# Side-chain replacements in a minibinder for a bacterial GAF domain protein

The target is a bacterial GAF domain-containing protein, possibly represented here by just one domain.

Target sequence: MTNDEKLNEFLDGVEGDSFREQCESMCGALREWSPHYDWVGFYWLKTDHLTLGAWSGEQATEHTRIPVSEGICGAAIREGKTVIVDDVQKDDRYLACFLSTRAEIVVPIFDKKNRLIGEIDIDSKQAGAFTDEDRQFLEALAKHVGSLKSGKA

The starting design is a helical minibinder of 66 residues: NYTFEEIFEKMKELLELYEDDEDEEYEEEMDELMDEADRNRASGKISKKQYYQLFDIYQDFLDLAN

The predicted pose of the binder on its target:
Amino acid sequence: MTNDEKLNEFLDGVEGDSFREQCESMCGALREWSPHYDWVGFYWLKTDHLTLGAWSGEQATEHTRIPVSEGICGAAIREGKTVIVDDVQKDDRYLACFLSTRAEIVVPIFDKKNRLIGEIDIDSKQAGAFTDEDRQFLEALAKHVGSLKSGKA
Amino acid sequence: NYTFEEIFEKMKELLELYEDDEDEEYEEEMDELMDEADRNRASGKISKKQYYQLFDIYQDFLDLAN
């Protein structure tokens, strides 16, 4: 199955009347499709902060608003590219959301005008959980999400 | 300095106003209130439960702004 076919199948399963509800559905579906995605969330960039939007996981995060100067989430914004951390216990940038987190992937979301508007953040209890296949799929998903949100500009 | 109740009422009012008129001034005021809520949580002036009540309103506002 091609990456485009995987994305279309994934999106066919997304439900919700509002953008936030659809993002909540995406977070849940990501965890069903990939059991080692232990927490999945969207953050939206406004000025110098990332604000938590939709998410799915066993627990709510306490990181509802993250300055772009901080954490792995901030690093993805500052670098403008996907950040994969194989082991957060060895990364000085990590803001401890959950004690059990071992790996993290953060994928920036760009709108149709190629402006950085947010990110997808995923935590895993497994060190080294995120592969290049995860990156490729999540970047394709992020591009789709960004195209939906940028239609308001 | 606003109390929890004052921030809550101001945010609810801004949400209603923004539903009728998406004025940039309301966006700026909402951001200032959320910044104060962040500071009040950090200092312990409001509880975690109170903070999430304010954050819920802020999220509803952001949904309209986007």
């Amino acid at each position: 199955m091609t990456n485009d076919e995987k994305l279309n199948e994934f999106l066919d399963g997304v439900e919700g009347d509002s953008f936030r509800e659809q993002c909540e559905s995406m977070c849940g579906a990501l965890r069903e499709w990939s059991p080692h995605y232990d927490w999945v969330g969207f953050y939206w960039l406004k000025t110098d902060h990332l604000t938590l939007g939709a998410w799915s996981g066993e627990q709510a995060t306490e990181h509802t608003r993250i300055p772009v100067s901080e954490g792995i989430c901030g690093a993805a914004i500052r670098e403008g590219k996907t950040v994969i951390v194989d082991d957060v216990q060895k990364d000085d940038r990590y803001l401890a959301c959950f004690l059990s987190t071992r790996a993290e992937i953060v994928v920036p979301i760009f709108d149709k005008k190629n402006r950085l508007i947010g990110e997808i953040d995923i935590d895993s209890k497994q060190a080294g959980a995120f592969t290049d296949e995860d990156r490729q799929f999540l970047e394709a998903l992020a591009k789709h999400v960004g195209s939906l949100k940028s239609g308001k500009a | 300095n606003y109390t929890f109740e004052e921030i809550f009422e101001k945010m609810k009012e801004l949400l209603e106003l923004y539903e009728d008129d998406e004025d940039e001034e309301y966006e700026e005021e909402m951001d200032e209130l959320m910044d104060e809520a962040d500071r009040n949580r950090a200092s312990g002036k409001i509880s975690k439960k109170q903070y999430y009540q304010l954050f819920d309103i802020y999220q509803d506002f952001l949904d309209l702004a986007n």

The site on the target centres on strands bearing Trp44, Lys46, Thr51, Leu52 and Arg65. A helix adds Phe19 and Arg20, and loops add Thr64, Lys149 and Lys152. The binder's second helix sets aspartates against target Lys46 and Arg65, while its third helix covers the two threonines and pairs further aspartates with target Arg20.

Structures and outcomes are computed rather than measured, each effect resting on how a structure prediction model rates the interface. Every variant is made from, and compared with, the best design so far, called the baseline.

## Aspartate 38 to glutamate, arginine 41 to valine, leucine 62 to methionine

Predicted affinity is much lower with these replacements. In the baseline, binder Asp38 forms a salt bridge with target Arg65, Leu62 rests on target Thr51, and Arg41 only grazes the site. Glutamate keeps the charge and methionine the hydrophobicity, so side-chain length or shape may matter, but the variant cannot be placed reliably enough to tell.

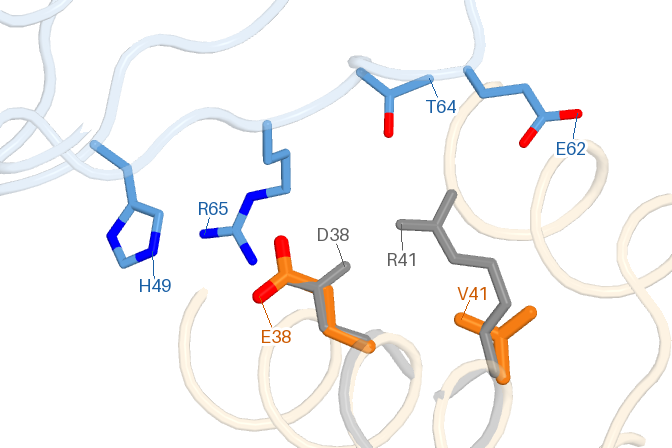
Binder Asp38 to glutamate and Arg41 to valine, overlaid on the baseline pose near target Glu62, Thr64 and Arg65, with old side chains gray, new ones orange and target residues blue. These views use one predicted model apiece and draw its polar contacts as dashes; the text goes by what most predictions agree on, which may be fewer bonds.

## Methionine 34 to tryptophan, phenylalanine 55 to asparagine, leucine 62 to glutamate

The modelled interface deteriorates sharply, leaving no dependable binding geometry. Binder Phe55 ordinarily lies across target Thr51, Leu52, Thr64 and Arg65, with binder Met34 also against that arginine. Polar groups at 55 and 62 plausibly weaken the nonpolar packing, and tryptophan may be too bulky at 34.

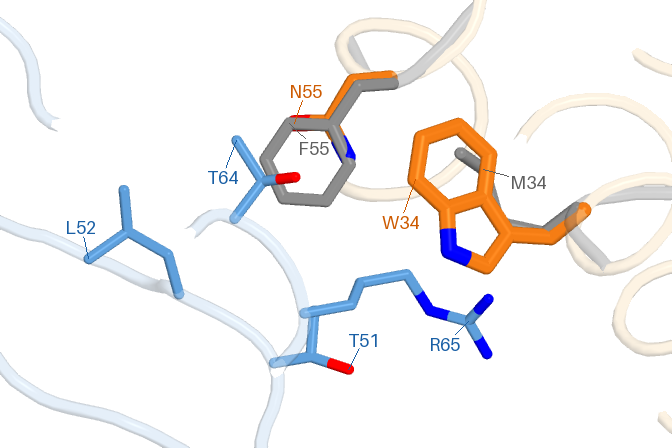
Binder Phe55 to asparagine and Met34 to tryptophan, overlaid near target Thr51, Leu52, Thr64 and Arg65.

## Aspartate 35 to tyrosine, arginine 41 to threonine, asparagine 66 to tryptophan

Predicted affinity is essentially unchanged, and the baseline stays. Binder Asn66 touches only target Lys149, whereas Trp66 also reaches Trp44 and Ile117 and makes a backbone hydrogen bond to the lysine. Binder Tyr35 trades a salt bridge with target Arg65 for hydrogen bonds to Asp48 and His49, while Thr41 makes no lasting contact. Elsewhere, binder Gln59 meets target Arg20, and binder Tyr52 loses its hydrogen bond to the backbone of target Thr61. Gains and losses may cancel.

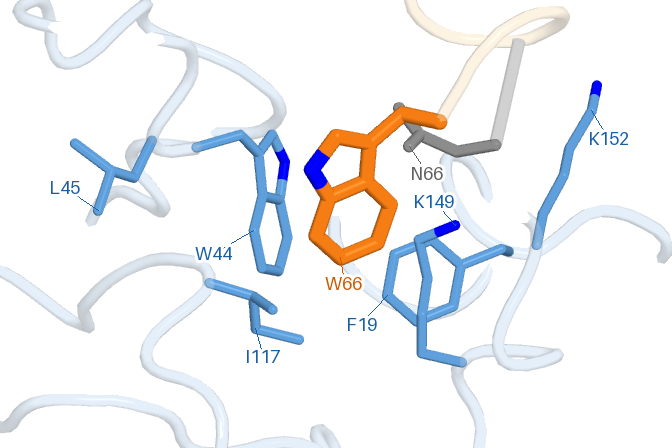
Binder Asn66 to tryptophan, among target Phe19, Trp44, Ile117 and Lys149.

## Lysine 48 to alanine, phenylalanine 55 to tyrosine, leucine 62 to histidine

This variant is far less likely to bind, by the model. Alanine cannot keep the salt bridge from binder Lys48 to target Glu62, and the other replacements bring polar atoms to positions that cover target Thr51. Burying such atoms without partners could be costly, although their placement is uncertain.

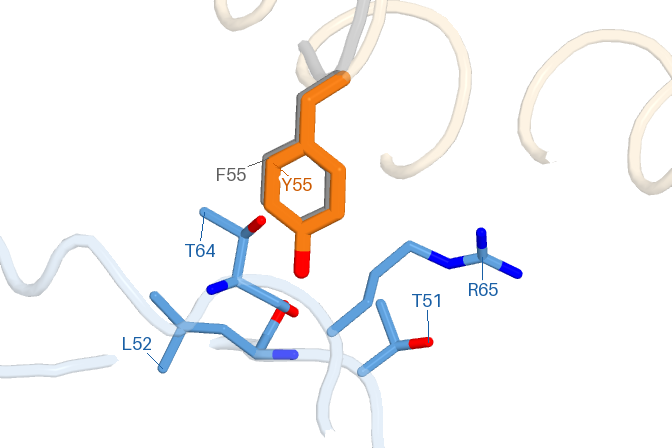
Binder Phe55 to tyrosine, overlaid near target Thr51, Leu52, Thr64 and Arg65.

## Tyrosine 52 to histidine, phenylalanine 55 to leucine, leucine 62 to glutamate

The predicted effect is strongly negative, and no trustworthy complex emerges. Binder Tyr52 normally leans on target Thr64 and bonds to the Thr61 backbone, which the shorter histidine may not reach. Leucine keeps binder position 55 nonpolar, whereas glutamate puts a charge at a hydrophobic contact with target Thr51.

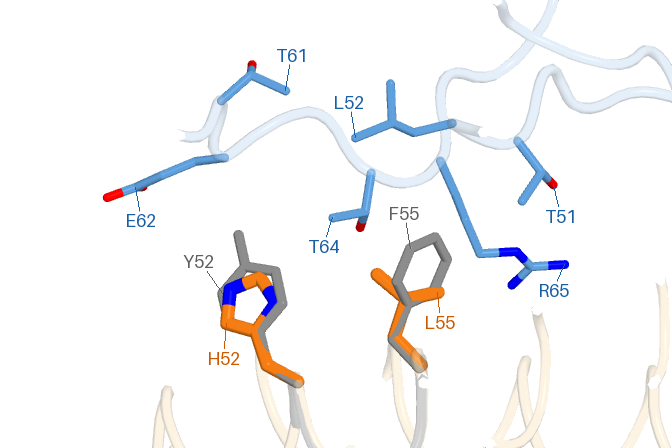
Binder Phe55 to leucine and Tyr52 to histidine, overlaid near target Thr51, Thr61, Thr64 and Arg65.

## Aspartate 31 to glutamine, aspartate 35 to tyrosine, tyrosine 52 to leucine

The design is predicted to bind much more weakly, in no well-defined orientation. It lacks the carboxylates that pair with target Lys46 and, from position 35, with Arg65, along with the tyrosine that bonds to target Thr61. Since binder Tyr35 also appears in the neutral variant, suspicion falls on the other replacements or on the combination.

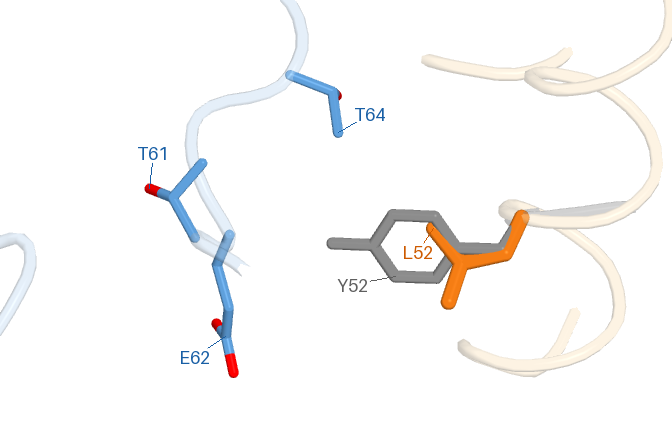
Binder Tyr52 to leucine, overlaid near target Thr61, Glu62 and Thr64.

## Lysine 48 to valine, tyrosine 51 to glycine, glutamine 59 to aspartate

Here the modelled interface deteriorates severely. In the baseline, binder Tyr51 hydrogen-bonds to target Thr64, and Gln59 to the backbone of target Leu52. Glycine removes the ring and tends to loosen helices, aspartate lacks glutamine's reach and donor group, and valine cannot pair with target Glu62. Without a reliable structure, each remains a possible cause.

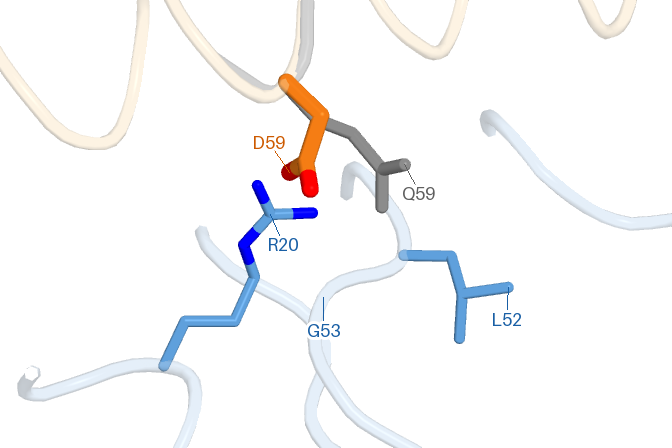
Binder Gln59 to aspartate, overlaid near target Arg20, Leu52 and Gly53.

## Aspartate 35 to serine, phenylalanine 55 to tyrosine, aspartate 63 to asparagine

Predicted affinity is lower, and the binding geometry is doubtful. Binder Asp35 and Asp63 ordinarily form salt bridges with target Arg65 and Arg20, respectively. Neutralising both probably lessens attraction to this basic site, and the added hydroxyl at 55 may contribute.

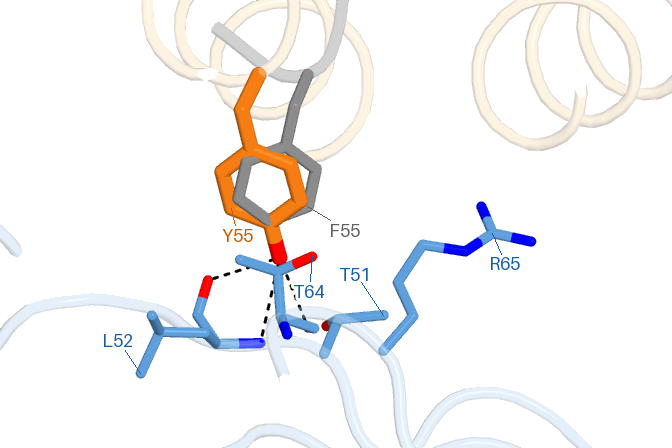
Binder Phe55 to tyrosine, beside target Thr51, Leu52, Thr64 and Arg65.

## Aspartate 31 to asparagine, tyrosine 51 to phenylalanine, glutamine 59 to leucine

By the model, this combination is much less likely to bind. Each replacement roughly preserves size but removes a polar feature: the charge facing target Lys46, the hydroxyl at Thr64 and the amide at Leu52. The new contacts are unresolved, but the result suggests that shape alone is insufficient at one or more of these positions.

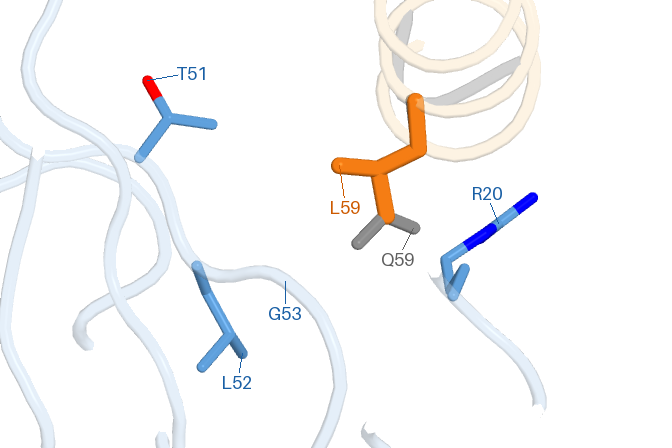
Binder Gln59 to leucine, overlaid near target Arg20, Thr51, Leu52 and Gly53.

## Aspartate 38 to glutamate, phenylalanine 55 to threonine, leucine 62 to methionine

A large negative effect is predicted, with no settled placement of the binder. Threonine is small and a poor helix former, so it may cover target Thr64 and Arg65 badly. However, binder Glu38 and Met62 also occur together in the first variant, and could account for the loss themselves.

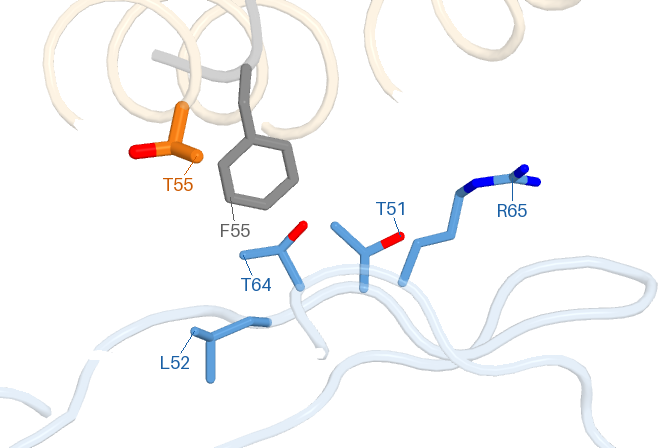
Binder Phe55 to threonine, facing target Thr51, Leu52, Thr64 and Arg65.

## Glutamate 36 to glutamine, tyrosine 51 to tryptophan, asparagine 66 to histidine

Binding is predicted to be far weaker. Binder Glu36 has no persistent target partner, and position 66 accepts a large ring in the neutral variant. Tryptophan at 51, which cannot reproduce the tyrosine hydroxyl at target Thr64, is therefore a plausible cause, though the modelled complex is too uncertain to confirm it.

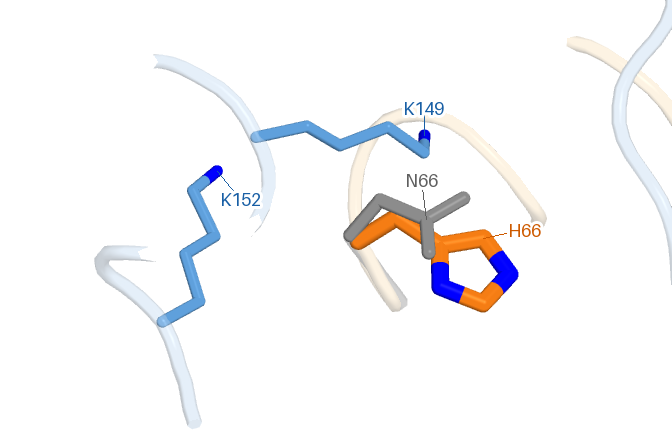
Binder Asn66 to histidine, overlaid near target Lys149 and Lys152.

## Phenylalanine 55 to leucine, alanine 65 to valine, asparagine 66 to phenylalanine

The modelled interface improves greatly, and all three replacements enter the baseline. Binder Phe66 nestles against target Trp44, Ile117 and Lys149, with a backbone hydrogen bond to the last. Binder Val65 reaches target Lys46, which alanine does not. Binder Glu27 also meets that lysine, and Asp31 gains a hydrogen bond to target Thr47.

There are apparent costs. Binder Leu55 keeps target Thr64 and Arg65 but gives up Thr51 and Leu52. Binder Tyr51 leaves target Thr64, Asp38 loses its packing against target Arg65, and Asp35 approaches the like charge of target Asp48. Added nonpolar burial at the binder's end may outweigh these costs. Yet Trp66 makes similar contacts in the neutral variant, so Phe66 cannot take sole credit.

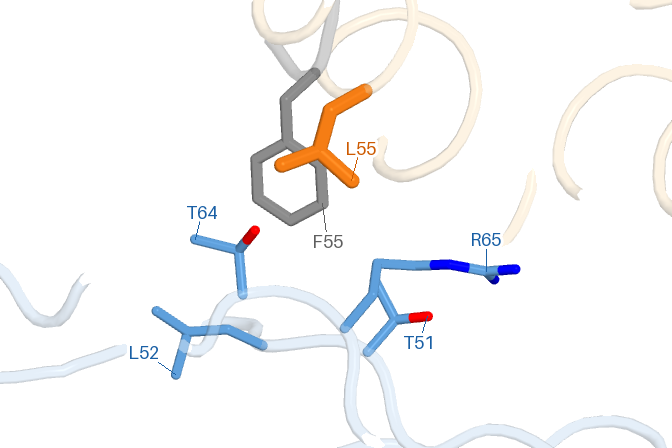
Binder Phe55 to leucine, beside target Thr51, Leu52, Thr64 and Arg65.

## Glutamate 24 to lysine, arginine 41 to lysine, phenylalanine 66 to methionine

Predicted affinity is higher, and this variant becomes the baseline. Neither new lysine holds a contact with the target. Binder Met66 keeps target Trp44 and Lys149, exchanges Ile117 for Phe19 and loses the backbone hydrogen bond. Its flexible chain may fit these aromatic rings more readily.

Elsewhere, binder Asp56 gains a salt bridge with target Arg20, Tyr51 regains its bond to target Thr64, and Asp38 again lies against target Arg65 as Leu55 leaves it. Binder Asp35 no longer crowds target Asp48. Any of these shifts could contribute.

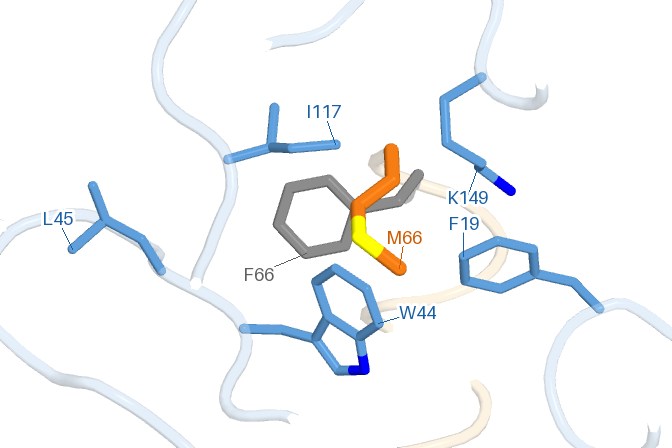
Binder Phe66 to methionine, among target Phe19, Trp44, Ile117 and Lys149.

## Aspartate 31 to asparagine, methionine 34 to threonine, glutamine 59 to tryptophan

The predicted effect is heavily negative, and the complex is poorly defined. Asparagine cannot sustain the salt bridge to target Lys46, threonine offers less reach toward target Arg65, and tryptophan may be too large for the place where glutamine bonds to the target backbone.

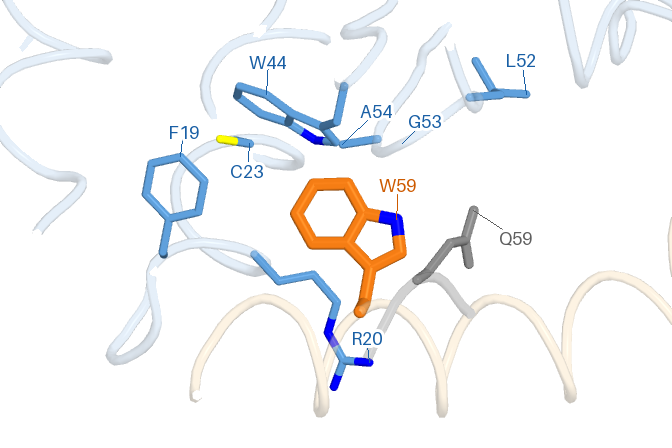
Binder Gln59 to tryptophan, near target Phe19, Arg20, Trp44 and Leu52.

## Glutamate 22 to isoleucine, methionine 34 to histidine, tyrosine 58 to leucine

This design is expected to bind far more weakly. In the baseline, binder Glu22 pairs with target Lys152, Met34 lies along target Arg65, and Tyr58 covers target Thr51. Losing a charge while reshaping both packing surfaces could explain the decline, although the model offers no credible arrangement to inspect.

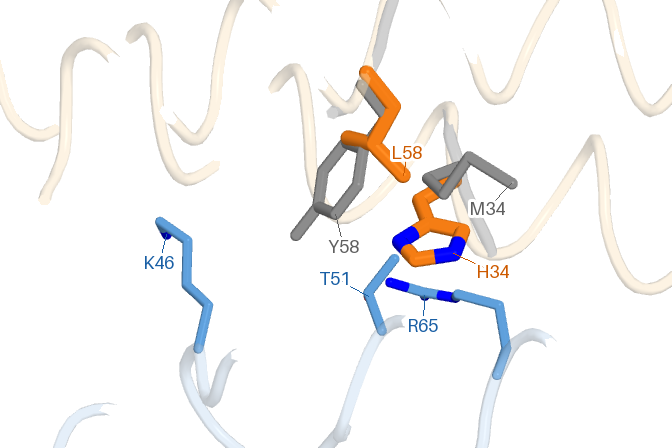
Binder Met34 to histidine and Tyr58 to leucine, overlaid near target Lys46, Thr51 and Arg65.

## Leucine 55 to tryptophan, phenylalanine 61 to leucine, leucine 62 to methionine

The modelled interface deteriorates steeply, and the binder's position becomes uncertain. Beforehand, binder Leu55 touches target Thr64, Phe61 and Leu62 press against target Lys46, and Leu62 also meets target Thr51. All the replacements are hydrophobic, which suggests that this surface needs particular shapes as well as nonpolar character.

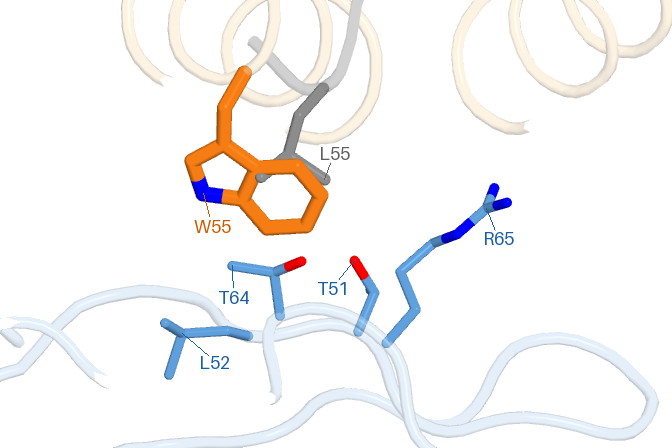
Binder Leu55 to tryptophan, facing target Thr51, Leu52, Thr64 and Arg65.

## Aspartate 35 to tyrosine, tyrosine 51 to asparagine, leucine 55 to glycine

Computed affinity is much lower, with no reliable geometry. Shortening binder residues 51 and 55 probably uncovers target Thr64, and glycine may destabilise the third helix. Tyr35 also forfeits a salt bridge with target Arg65, though that loss is tolerated in the neutral variant.

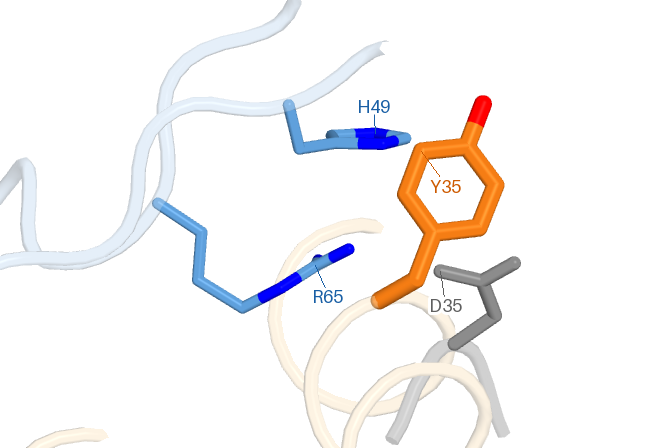
Binder Asp35 to tyrosine, beside target His49 and Arg65.

## Aspartate 31 to alanine, tyrosine 58 to leucine, glutamine 59 to glycine

The model finds this variant far less likely to bind and cannot place it securely. Alanine removes the binder carboxylate that engages target Lys46 and Thr47, leucine replaces the ring over target Thr51, and glycine removes the amide that bonds to target Leu52. The loss may reflect both helices losing their grip together.

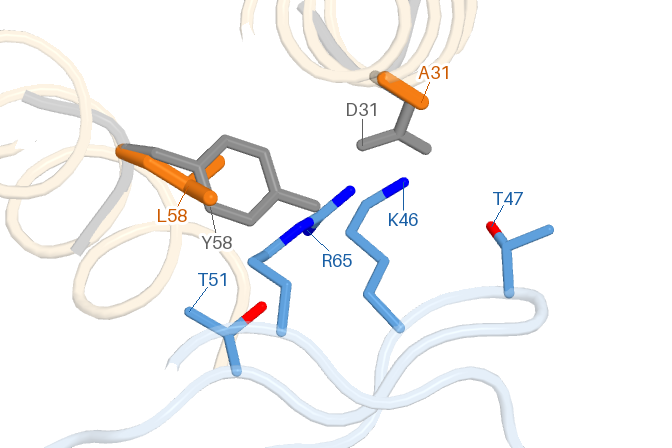
Binder Asp31 to alanine and Tyr58 to leucine, overlaid near target Lys46, Thr47, Thr51 and Arg65.

## The resulting design and the target's preferences

The best design carries Lys24, Lys41, Leu55, Val65 and Met66. It is predicted to bind much more tightly than the starting design, through a confidently modelled interface.

Final sequence: NYTFEEIFEKMKELLELYEDDEDKEYEEEMDELMDEADRNKASGKISKKQYYQLLDIYQDFLDLVM

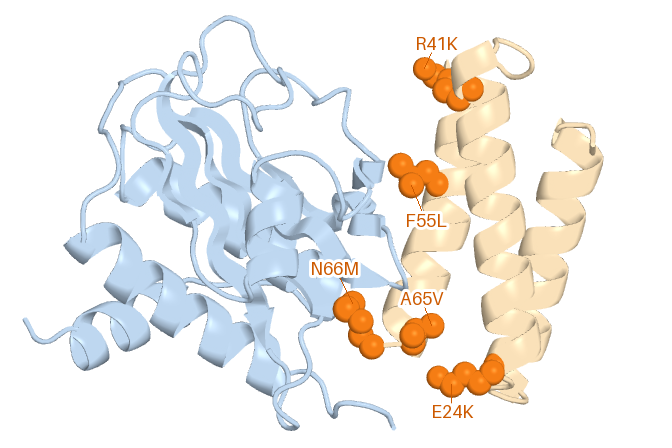
The whole final complex, with the target pale blue, the binder pale orange and side chains that differ from the start as orange spheres.

Because the replacements come in groups, preferences at single positions are inferences. The predictions favor acidic binder residues opposite the target's basic ones: Glu27 and Asp31 at Lys46, Asp35 and Asp38 at Arg65, Asp56, Asp60 and Asp63 at Arg20, and Glu22 at Lys152. They also favor binder Tyr51 and Gln59 as hydrogen-bond partners for target Thr64 and the Leu52 backbone.

For packing, they favor binder Met34 against target Arg65, Tyr52 and Leu55 against target Thr64, Tyr58 and Leu62 over target Thr51, and Phe61 and Val65 along target Lys46. Binder position 55 need not be aromatic, and position 66 suits a hydrophobic residue such as methionine that reaches target Trp44.

The predictions disfavor combinations that neutralise binder Asp31, replace Tyr51 or Gln59, put polar residues or tryptophan at 55, or bring glycine into the third helix. Met34, Tyr58 and Leu62 also appear best retained, since every variant that alters them, even conservatively, has much lower predicted affinity.